# Designing a minibinder for a mycobacterial UPF0311 protein

The target is UPF0311 protein C6A85_96350 from Mycobacterium.

Target sequence: MTASVVDQLPMVDAIPVDHLFDMHVDLQPAHVITTPIGVTMVFITAGGTIDGPELTGDVLPGGGDWLLVGADGIGRIDVRAVIRTRDGALIHYEARGFIKVPAGGLDRLQAGEVLPFSETYIRTTPRFETSDQRYSWLNEMVSVGYNILSPNHIDYRIFRVR

Starting binder sequence: NNRELARRFLKTLADLQIEYGGDLKKFKKALRKAFKDFKDAYPDNPDLVETARIIFEFAMFYLQ

Here is the predicted structure of the unmutated complex.
């Protein structure tokens, strides 16, 4: 029997990543629209910060997440933001993904509890767009991220897939 | 099936926004009643009730 070409791919326990940055976003109160298609929730960022080995700066106000929670109880993330790096570049940030919270979890969040990372599933595939040559490598990479939920802000960890 | 029942629950919540969306206190009260009635209607379907609770919490706990 001839070995399959797929056997030439490396087998790894995990896809290797590099940490790009952490993002902290302060949110304005959400706008909630209940519809037959789902619960649409609009979270507008009041601003935020980015800090990490590859990128440092601010998240500008006015972006947000246009989250859609469907009949399966799963939220579908649709984030847009503008990042200004410490050295002055503008970067458009976009992320799609999923958020799954346990039943009762949002009640705990409203009561002031940070939901532990292990109790949620929040995963995104960020994308980046910039014309600044110092950061043009952002236009040409695959990225993944995960979040932790706090009552009035969200913290993100963002990685590059090697 | 559970997905169809959850869609009907969403429709119920959407109809409540049409009826009560101009009055936050009444809307929140109606949402709580709708979830309670749904939970009481399906006592033997905990997966469905769990899904409905999650939907209800998203609809309810960020209203202002």
């Amino acid at each position: 029997m001839t070995a399959s070409v797929v056997d030439q791919l490396p087998m790894v326990d995990a896809i290797p990543v590099d940490h790009l940055f952490d993002m902290h976003v302060d949110l304005q109160p959400a706008h909630v629209i209940t519809t037959p298609i789902g619960v649409t929730m609009v979270f507008i960022t009041a601003g935020g910060t980015i800090d990490g080995p590859e990128l440092t700066g601010d998240v500008l106000p006015g972006g947000g997440d246009w989250l859609l929670v469907g009949a399966d109880g799963i939220g579908r993330i649709d984030v847009r933001a503008v990042i200004r790096t410490r050295d002055g570049a503008l970067i458009h940030y976009e992320a799609r993904g999923f958020i799954k919270v346990p039943a009762g979890g949002l009640d705990r969040l409203q009561a002031g509890e940070v939901l532990p990372f292990s109790e949620t599933y929040i995963r995104t595939t960020p994308r980046f767009e910039t014309s600044d040559q110092r950061y043009s490598w952002l236009n040409e990479m695959v990225s993944v991220g995960y979040n932790i939920l706090s009552p009035n802000h969200i913290d993100y960890r963002i990685f590059r897939v090697r | 099936n559970n997905r169809e029942l959850a869609r009907r629950f969403l429709k119920t919540l959407a109809d409540l926004q049409i009826e009560y969306g101009g009055d936050l206190k009444k809307f929140k009260k109606a949402l709580r009643k709708a979830f309670k009635d749904f939970k009481d209607a399906y006592p033997d379907n905990p997966d469905l009730v769990e899904t409905a609770r999650i939907i209800f919490e998203f609809a309810m706990f960020y209203l202002q």

Every structure and every change in binding described here is a computed prediction, with nothing measured in the lab.

1. What does L10E/F58K/Y62F do to the starting binder? Predicted affinity falls sharply, and no reliable bound structure emerges. In the starting design, Leu10 in helix 1 rests against the target's Gly38 and Ala71, while Phe58 in helix 3 meets its Met41, Leu67, Val69, Val101 and Leu106. Binder Tyr62 covers a neighboring patch. Putting charges on such nonpolar surfaces is probably costly, though the three swaps cannot be judged separately. The start remains the working design.

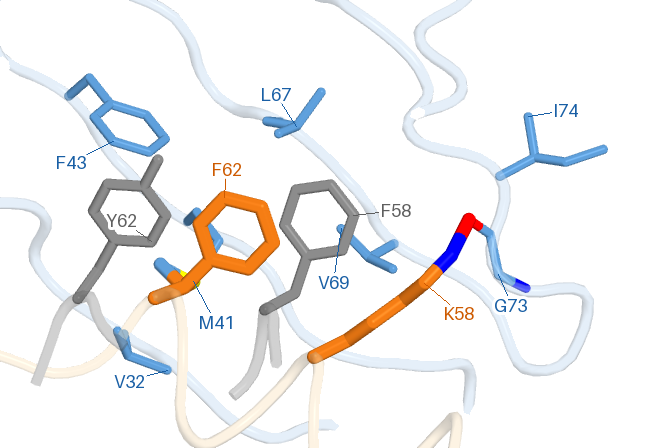
Y62F and F58K near the target's Met41, Phe43, Leu67 and Val69, with old side chains in gray, new ones in orange and target residues in blue. Here and below, any dashes link polar atoms that lie close in one sampled model; the description keeps to bonds found in a majority of the models.

2. How does L10N fare on its own? It comes out behind in the prediction and is dropped. Where leucine sat firmly against the target's Gly38 and Ala71, asparagine only grazes them and their neighbors. The two side chains are similar in size, which suggests that leucine's nonpolar character matters here.

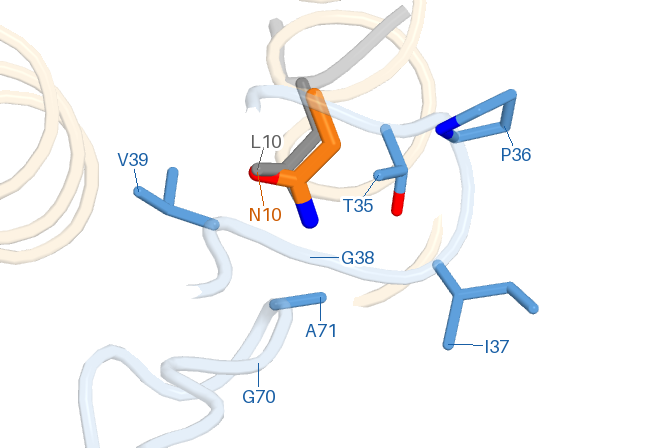
L10N beside the target's Thr35 to Val39, Gly70 and Ala71.

3. What happens with F58E/A59I in helix 3? The pair is disfavored by the calculation. Glu58 still reaches the target's Met41 and Leu106 but gives up Leu67, Val69 and Val101. Ile59 extends alanine's contact with target Val39 to Val32 and Thr34, while the binder's Glu50, Arg53 and Ile54 lose touch with target Ala103. A carboxylate among hydrophobic groups is the likelier problem, although either swap could contribute. Neither is kept.

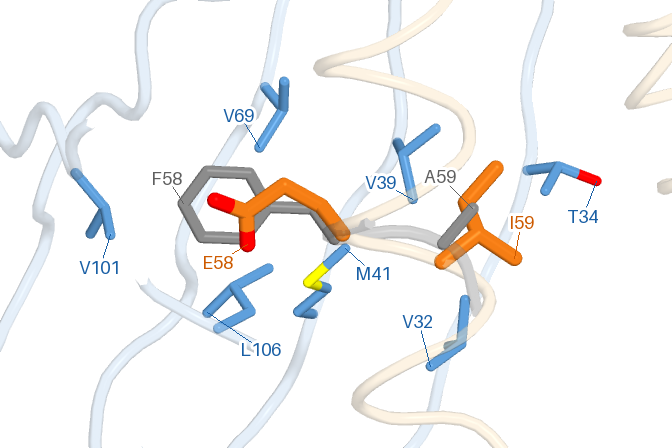
F58E and A59I with the target's Val32, Thr34, Val39, Met41, Val69, Val101 and Leu106.

4. What about an aromatic ring in helix 1, L10F? This design ranks far lower, and the prediction cannot place it on the target with confidence. Phenylalanine is hydrophobic like leucine, but larger and less adaptable in shape. Together with L10N, this suggests that the spot by the target's Gly38 and Ala71 needs both a nonpolar side chain and a close fit. Leu10 stays.

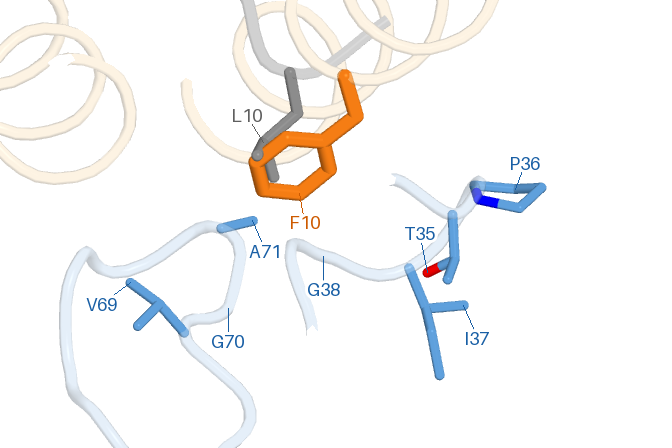
L10F near the target's Pro36, Gly38, Gly70 and Ala71.

5. Where does E57N/F58I leave the binder? It ends up far behind in the prediction, with no dependable binding arrangement, and is set aside. The original Glu57 hydrogen-bonds to the backbone of the target's Gly104 and Leu106, which a shorter asparagine may struggle to reach. Isoleucine stays hydrophobic but lacks the breadth of the Phe58 ring. Either change, or both, could be responsible.

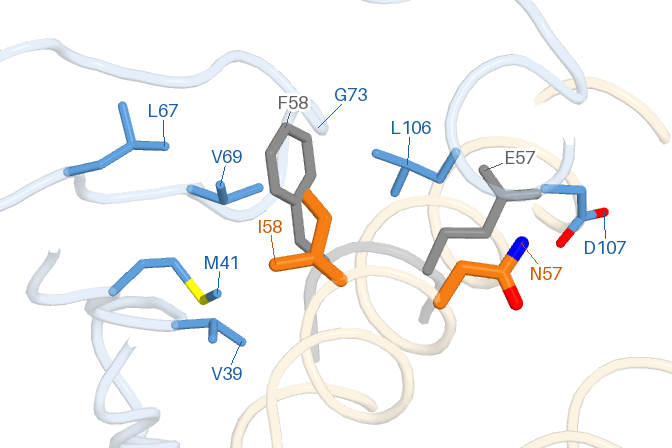
F58I and E57N with the target's Met41, Leu67, Val69, Leu106 and Asp107.

6. What is the effect of L13H? The modelled interaction gets weaker, so leucine is retained. Binder Leu13 hydrogen-bonds through its backbone to the target's Thr34, whereas His13 simply leans against that residue. Over in helix 3, Glu50 and Ile54 lose contact with target Ala103, and Ile55 with target Ala71. Those distant losses suggest that histidine shifts how the whole binder sits.

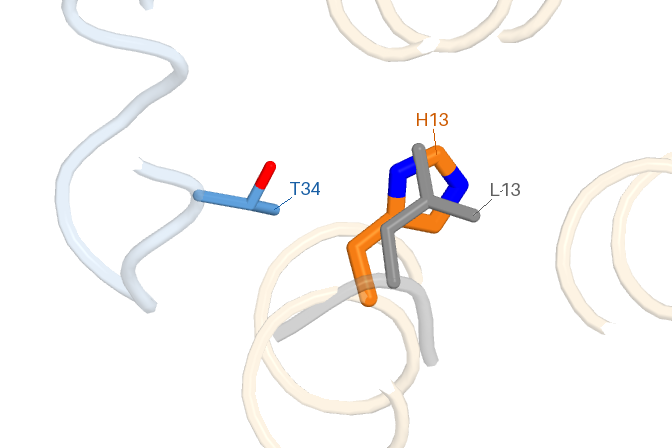
L13H next to the target's Thr34.

7. How does the single swap F58T compare? It ranks lower than the working design and is discarded. The small, partly polar threonine touches the target's Val39, Met41 and Val69 but cannot reach Leu67, Val101 or Leu106. Binder Phe61 picks up target Ala30, Met41 and Phe43, yet its backbone hydrogen bond to Gln110 goes, as does the bond from binder Glu57 to target Leu106. This isolated change supports the idea that the patch suits a large hydrophobic side chain.

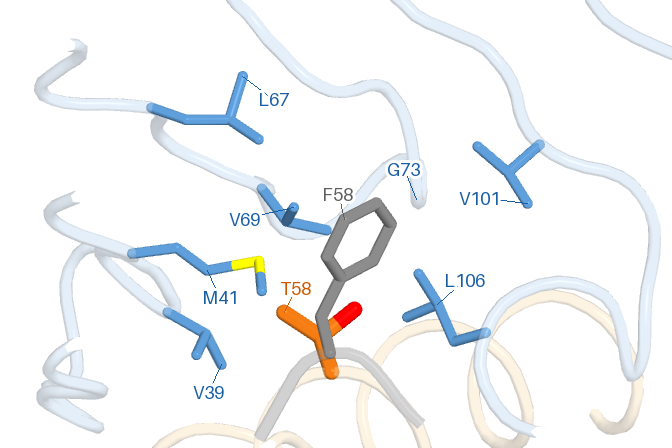
F58T among the target's Val39, Met41, Leu67, Val69, Val101 and Leu106.

8. What follows from R53F? Predicted affinity rises, and this becomes the working design. Phenylalanine lies against the target's Ala103, just as arginine did. Elsewhere, binder Leu13 settles against target Thr34, and binder Glu57 loses its hydrogen bond to the Leu106 backbone. An uncharged residue may be more comfortable beside alanine's methyl group, but the contacts do not clearly explain the gain.

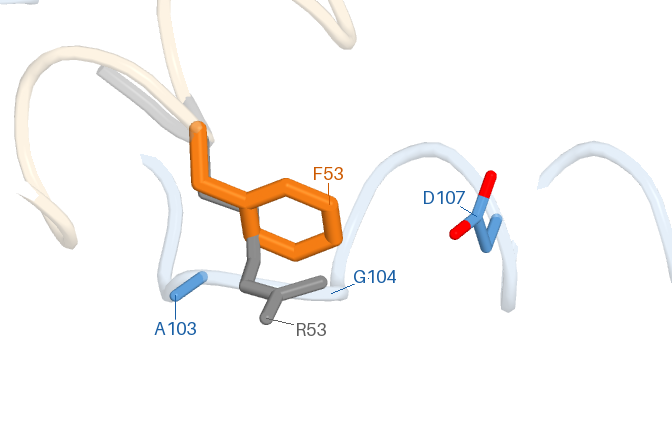
R53F by the target's Ala103, Gly104 and Asp107.

9. How does L10Y/F53I/I55M perform? It is strongly disfavored by the calculation, which finds no convincing complex. In the working design, Leu10 nestles against the target's Pro36, Gly38 and Ala71, Ile55 also meets Ala71, and Phe53 meets Ala103. Tyrosine may crowd position 10, as phenylalanine seemed to, though the other swaps could add to the loss. None carries forward.

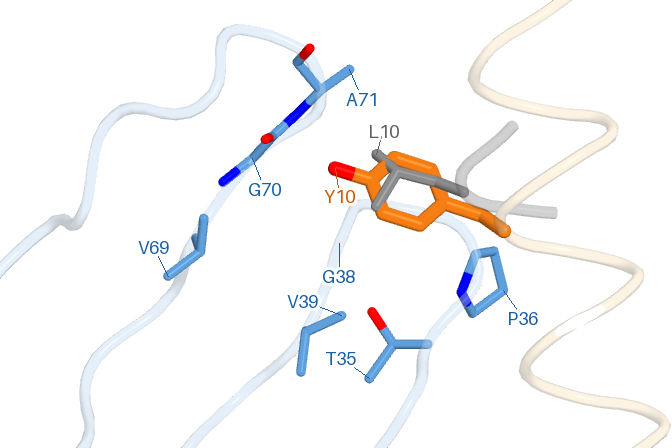
L10Y near the target's Pro36, Gly38, Val69 and Ala71.

10. What comes of F53Q/Y62F? The pair comes out ahead in the prediction and becomes the working design. Gln53 keeps the contact with the target's Ala103, so an aromatic ring is not required there. Tyr62 had been touching target Pro29, Ala30, Met41 and Phe43, and Phe62 holds on to just Met41 and Phe43. Shedding the hydroxyl may suit those nonpolar partners, but neither swap can take the credit alone. Y62F also appeared in design 1, whose poor showing now seems more likely to stem from the charged swaps.

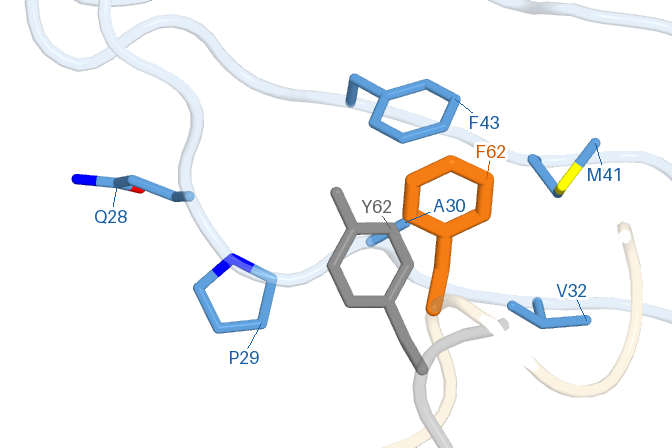
Y62F with the target's Pro29, Ala30, Val32, Met41 and Phe43.

11. What does E57H/A59M bring? The modelled interaction gets much weaker, and both swaps are rejected. His57 touches the target's Leu106 and Asp107 but lacks glutamate's hydrogen bond to the Gly104 backbone. Met59 adds target Val32 to the existing Val39 contact. Meanwhile, binder Leu10 loses target Pro36, and binder Leu13 lets go of Thr34. The missing hydrogen bond may matter, and the bulkier methionine may also be nudging helix 1 out of place.

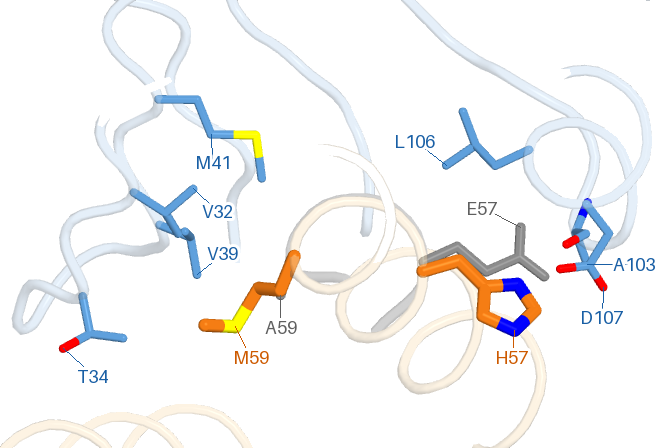
E57H and A59M with the target's Val32, Val39, Leu106 and Asp107.

12. How does Q17E/I55L/E57Y turn out? It ranks well below the working design, which stays unchanged. Binder Gln17 hydrogen-bonds to the backbone of the target's Val32 and Thr34, and to the Thr34 side chain. Glu17 keeps only the Thr34 backbone bond, plausibly because a carboxylate can accept hydrogen bonds but cannot donate them as an amide does. Leu55 meets target Val69 in place of Ala71, and Tyr57 trades the Gly104 backbone bond for one to Asp107. Any of these could contribute.

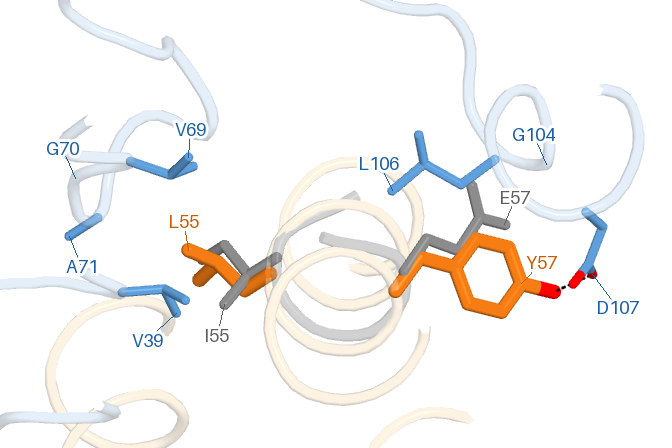
E57Y and I55L with the target's Val69, Ala71, Gly104, Leu106 and Asp107.

13. What is the result of P43S/F61N/Q64N? The calculation favors it, and all three swaps join the working design. Binder Phe61 lay against the target's Leu106 and Gln110; Asn61 keeps Leu106 and hydrogen-bonds to Asp107. At the binder's tail, Gln64 rested against target Pro29, whereas Asn64 hydrogen-bonds to the Ala30 backbone. Binder position 43, in a loop, makes no lasting contact as proline or serine. Short amides appear to suit these polar groups at the edge of the site, though no swap is tested alone.

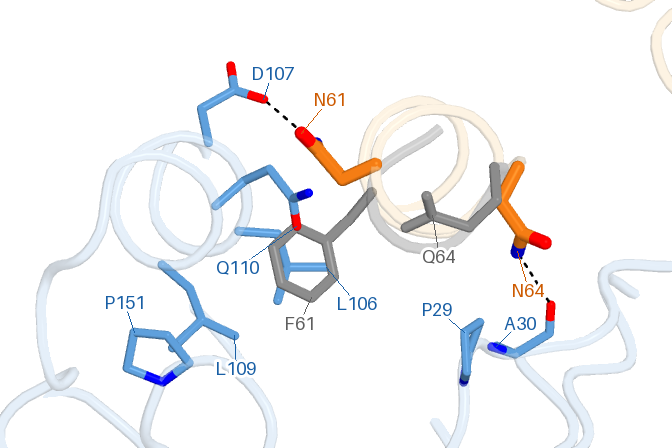
F61N and Q64N with the target's Pro29, Ala30, Leu106, Asp107 and Gln110.

14. Does L5K make a difference? Predicted affinity is essentially unchanged, and the working design keeps leucine. Neither side chain at this helix 1 position stays in contact with the target, which probably explains why a charge is tolerated.

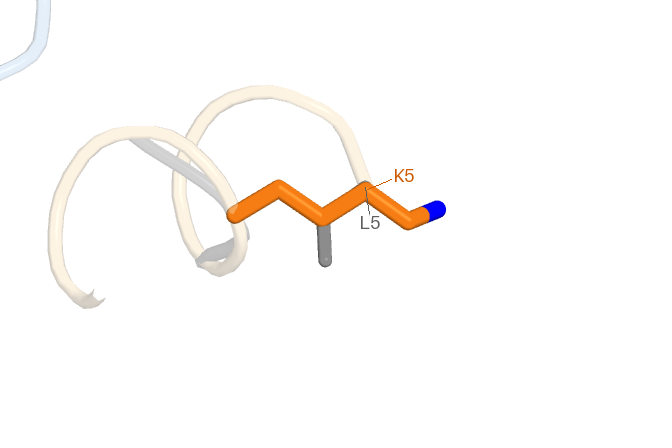
L5K, with no target residue close enough to be drawn.

15. What happens under I54M/E57I/F58Q? Predicted affinity drops steeply, with no trustworthy bound structure, and the swaps are abandoned. Binder Ile54 normally fits against the target's Gly73, Pro102 and Ala103, and methionine changes that shape. Isoleucine's side chain cannot make the hydrogen bonds of Glu57, and glutamine brings a polar group to the hydrophobic patch under Phe58. Each is a plausible cost, but their shares are unknown.

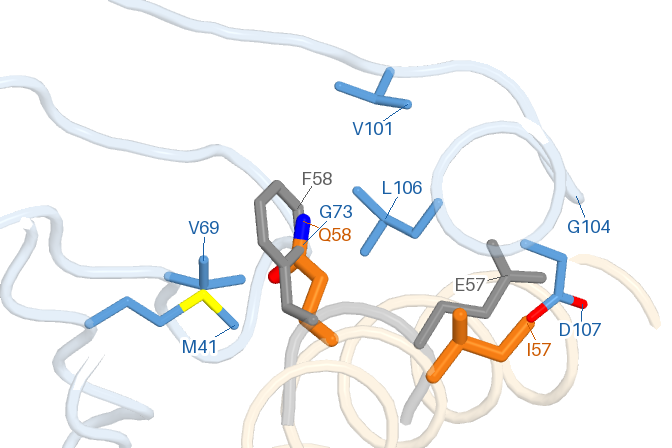
F58Q and E57I with the target's Met41, Val69, Val101, Gly104 and Leu106.

16. And Y20A, in helix 1? It finishes about level in the prediction and is not adopted. Neither tyrosine nor alanine holds a contact with the target, so the ring appears to add little to modelled binding. Binder Ala59 loses its contact with target Val39, without an evident penalty.

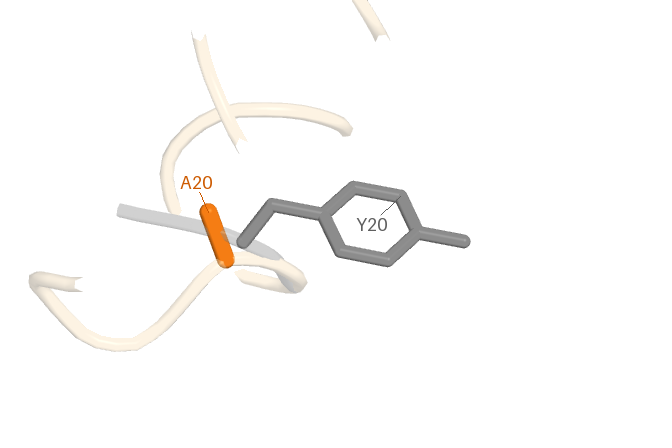
Y20A, with no target residue near enough to show.

17. Where does Q17V/F27L/E57Y land? It comes out far behind in the prediction and goes no further. Val17 only brushes the target's Thr34 and forfeits glutamine's hydrogen bonds, while binder Leu13 also loses its hold there. In helix 2, Leu27 gives up phenylalanine's faint contact with the same threonine. Tyr57 removes a negative charge near target Asp107 and hydrogen-bonds to it, but sacrifices the backbone bonds to Gly104 and Leu106. The lost hydrogen bonds on both helices probably outweigh that relief.

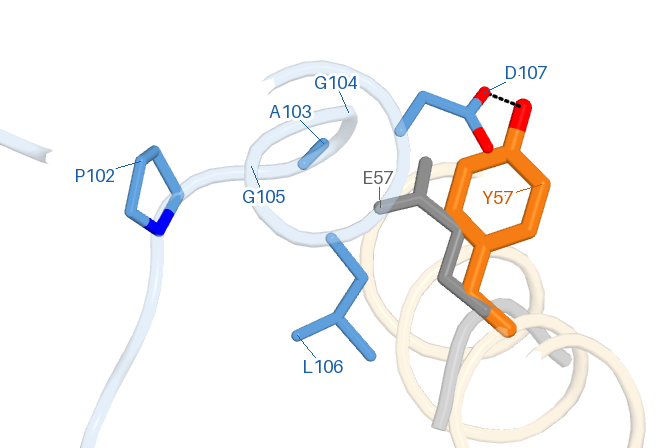
E57Y beside the target's Pro102 to Asp107.

18. What does A14L/E50Q/A59V do? The modelled interaction gets weaker, so the working design stands. Each new side chain makes more contact: Leu14 adds the target's Thr34 to Thr35 and Pro36, Gln50 sits more firmly against Ala103, and Val59 adds Val32 to Val39. However, binder Leu10 loses target Pro36, and the hydrogen bonds from binder Leu13 to Thr34 and from Gln17 to Val32 disappear. Extra bulk at positions 14 or 59 may be holding helix 1 away from its partners.

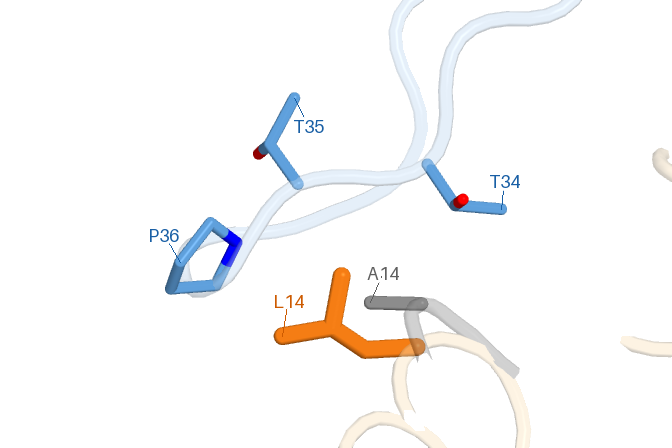
A14L against the target's Thr34, Thr35 and Pro36.

The best design overall is design 13, which differs from the start by P43S/R53Q/F61N/Y62F/Q64N. It ranks far higher than the starting binder, and its interface is predicted with confidence.

Final binder sequence: NNRELARRFLKTLADLQIEYGGDLKKFKKALRKAFKDFKDAYSDNPDLVETAQIIFEFAMNFLN

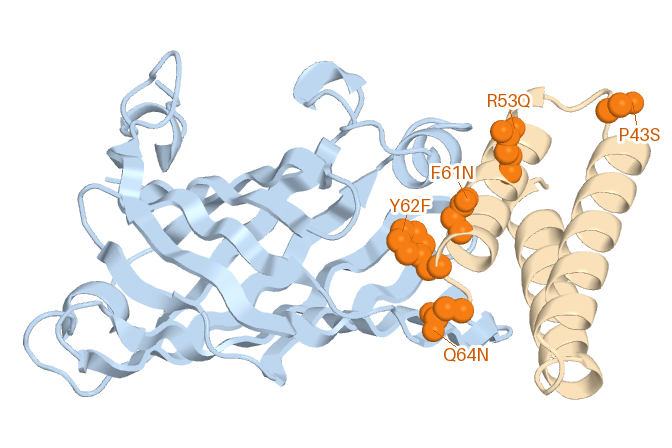
The final complex, with the target in pale blue, the binder in pale orange and the side chains that differ from the start as orange spheres.

So what does this target want? The predictions favor a hydrophobic center supplied by binder helices 1 and 3. Phe58 spans the target's Met41, Leu67, Val69, Val101 and Leu106, and Leu10 fits against its Pro36, Gly38 and Ala71. Every design that replaces either ranks lower. The binder's Ile54, Ile55 and Phe62 extend this nonpolar surface.

Around that center, the calculations favor well-placed hydrogen bonds. Binder Gln17 and the backbone of Leu13 hold the target strand around Thr34, and binder Glu57 grips the backbone at target Gly104 and Leu106. Short amides at binder positions 61 and 64 reach target Asp107 and Ala30. Uncharged residues do well at position 53, while positions 5 and 20 tolerate the changes tried.

The predictions argue against polar or aromatic side chains at binder position 10, small or polar ones at 58, and histidine at 13. They also discourage replacing Gln17 or Glu57 and enlarging Ala14 or Ala59, though that evidence comes only from combined swaps. Here, added contact does not appear to pay for losing the hydrogen bonds to the target's strand and backbone.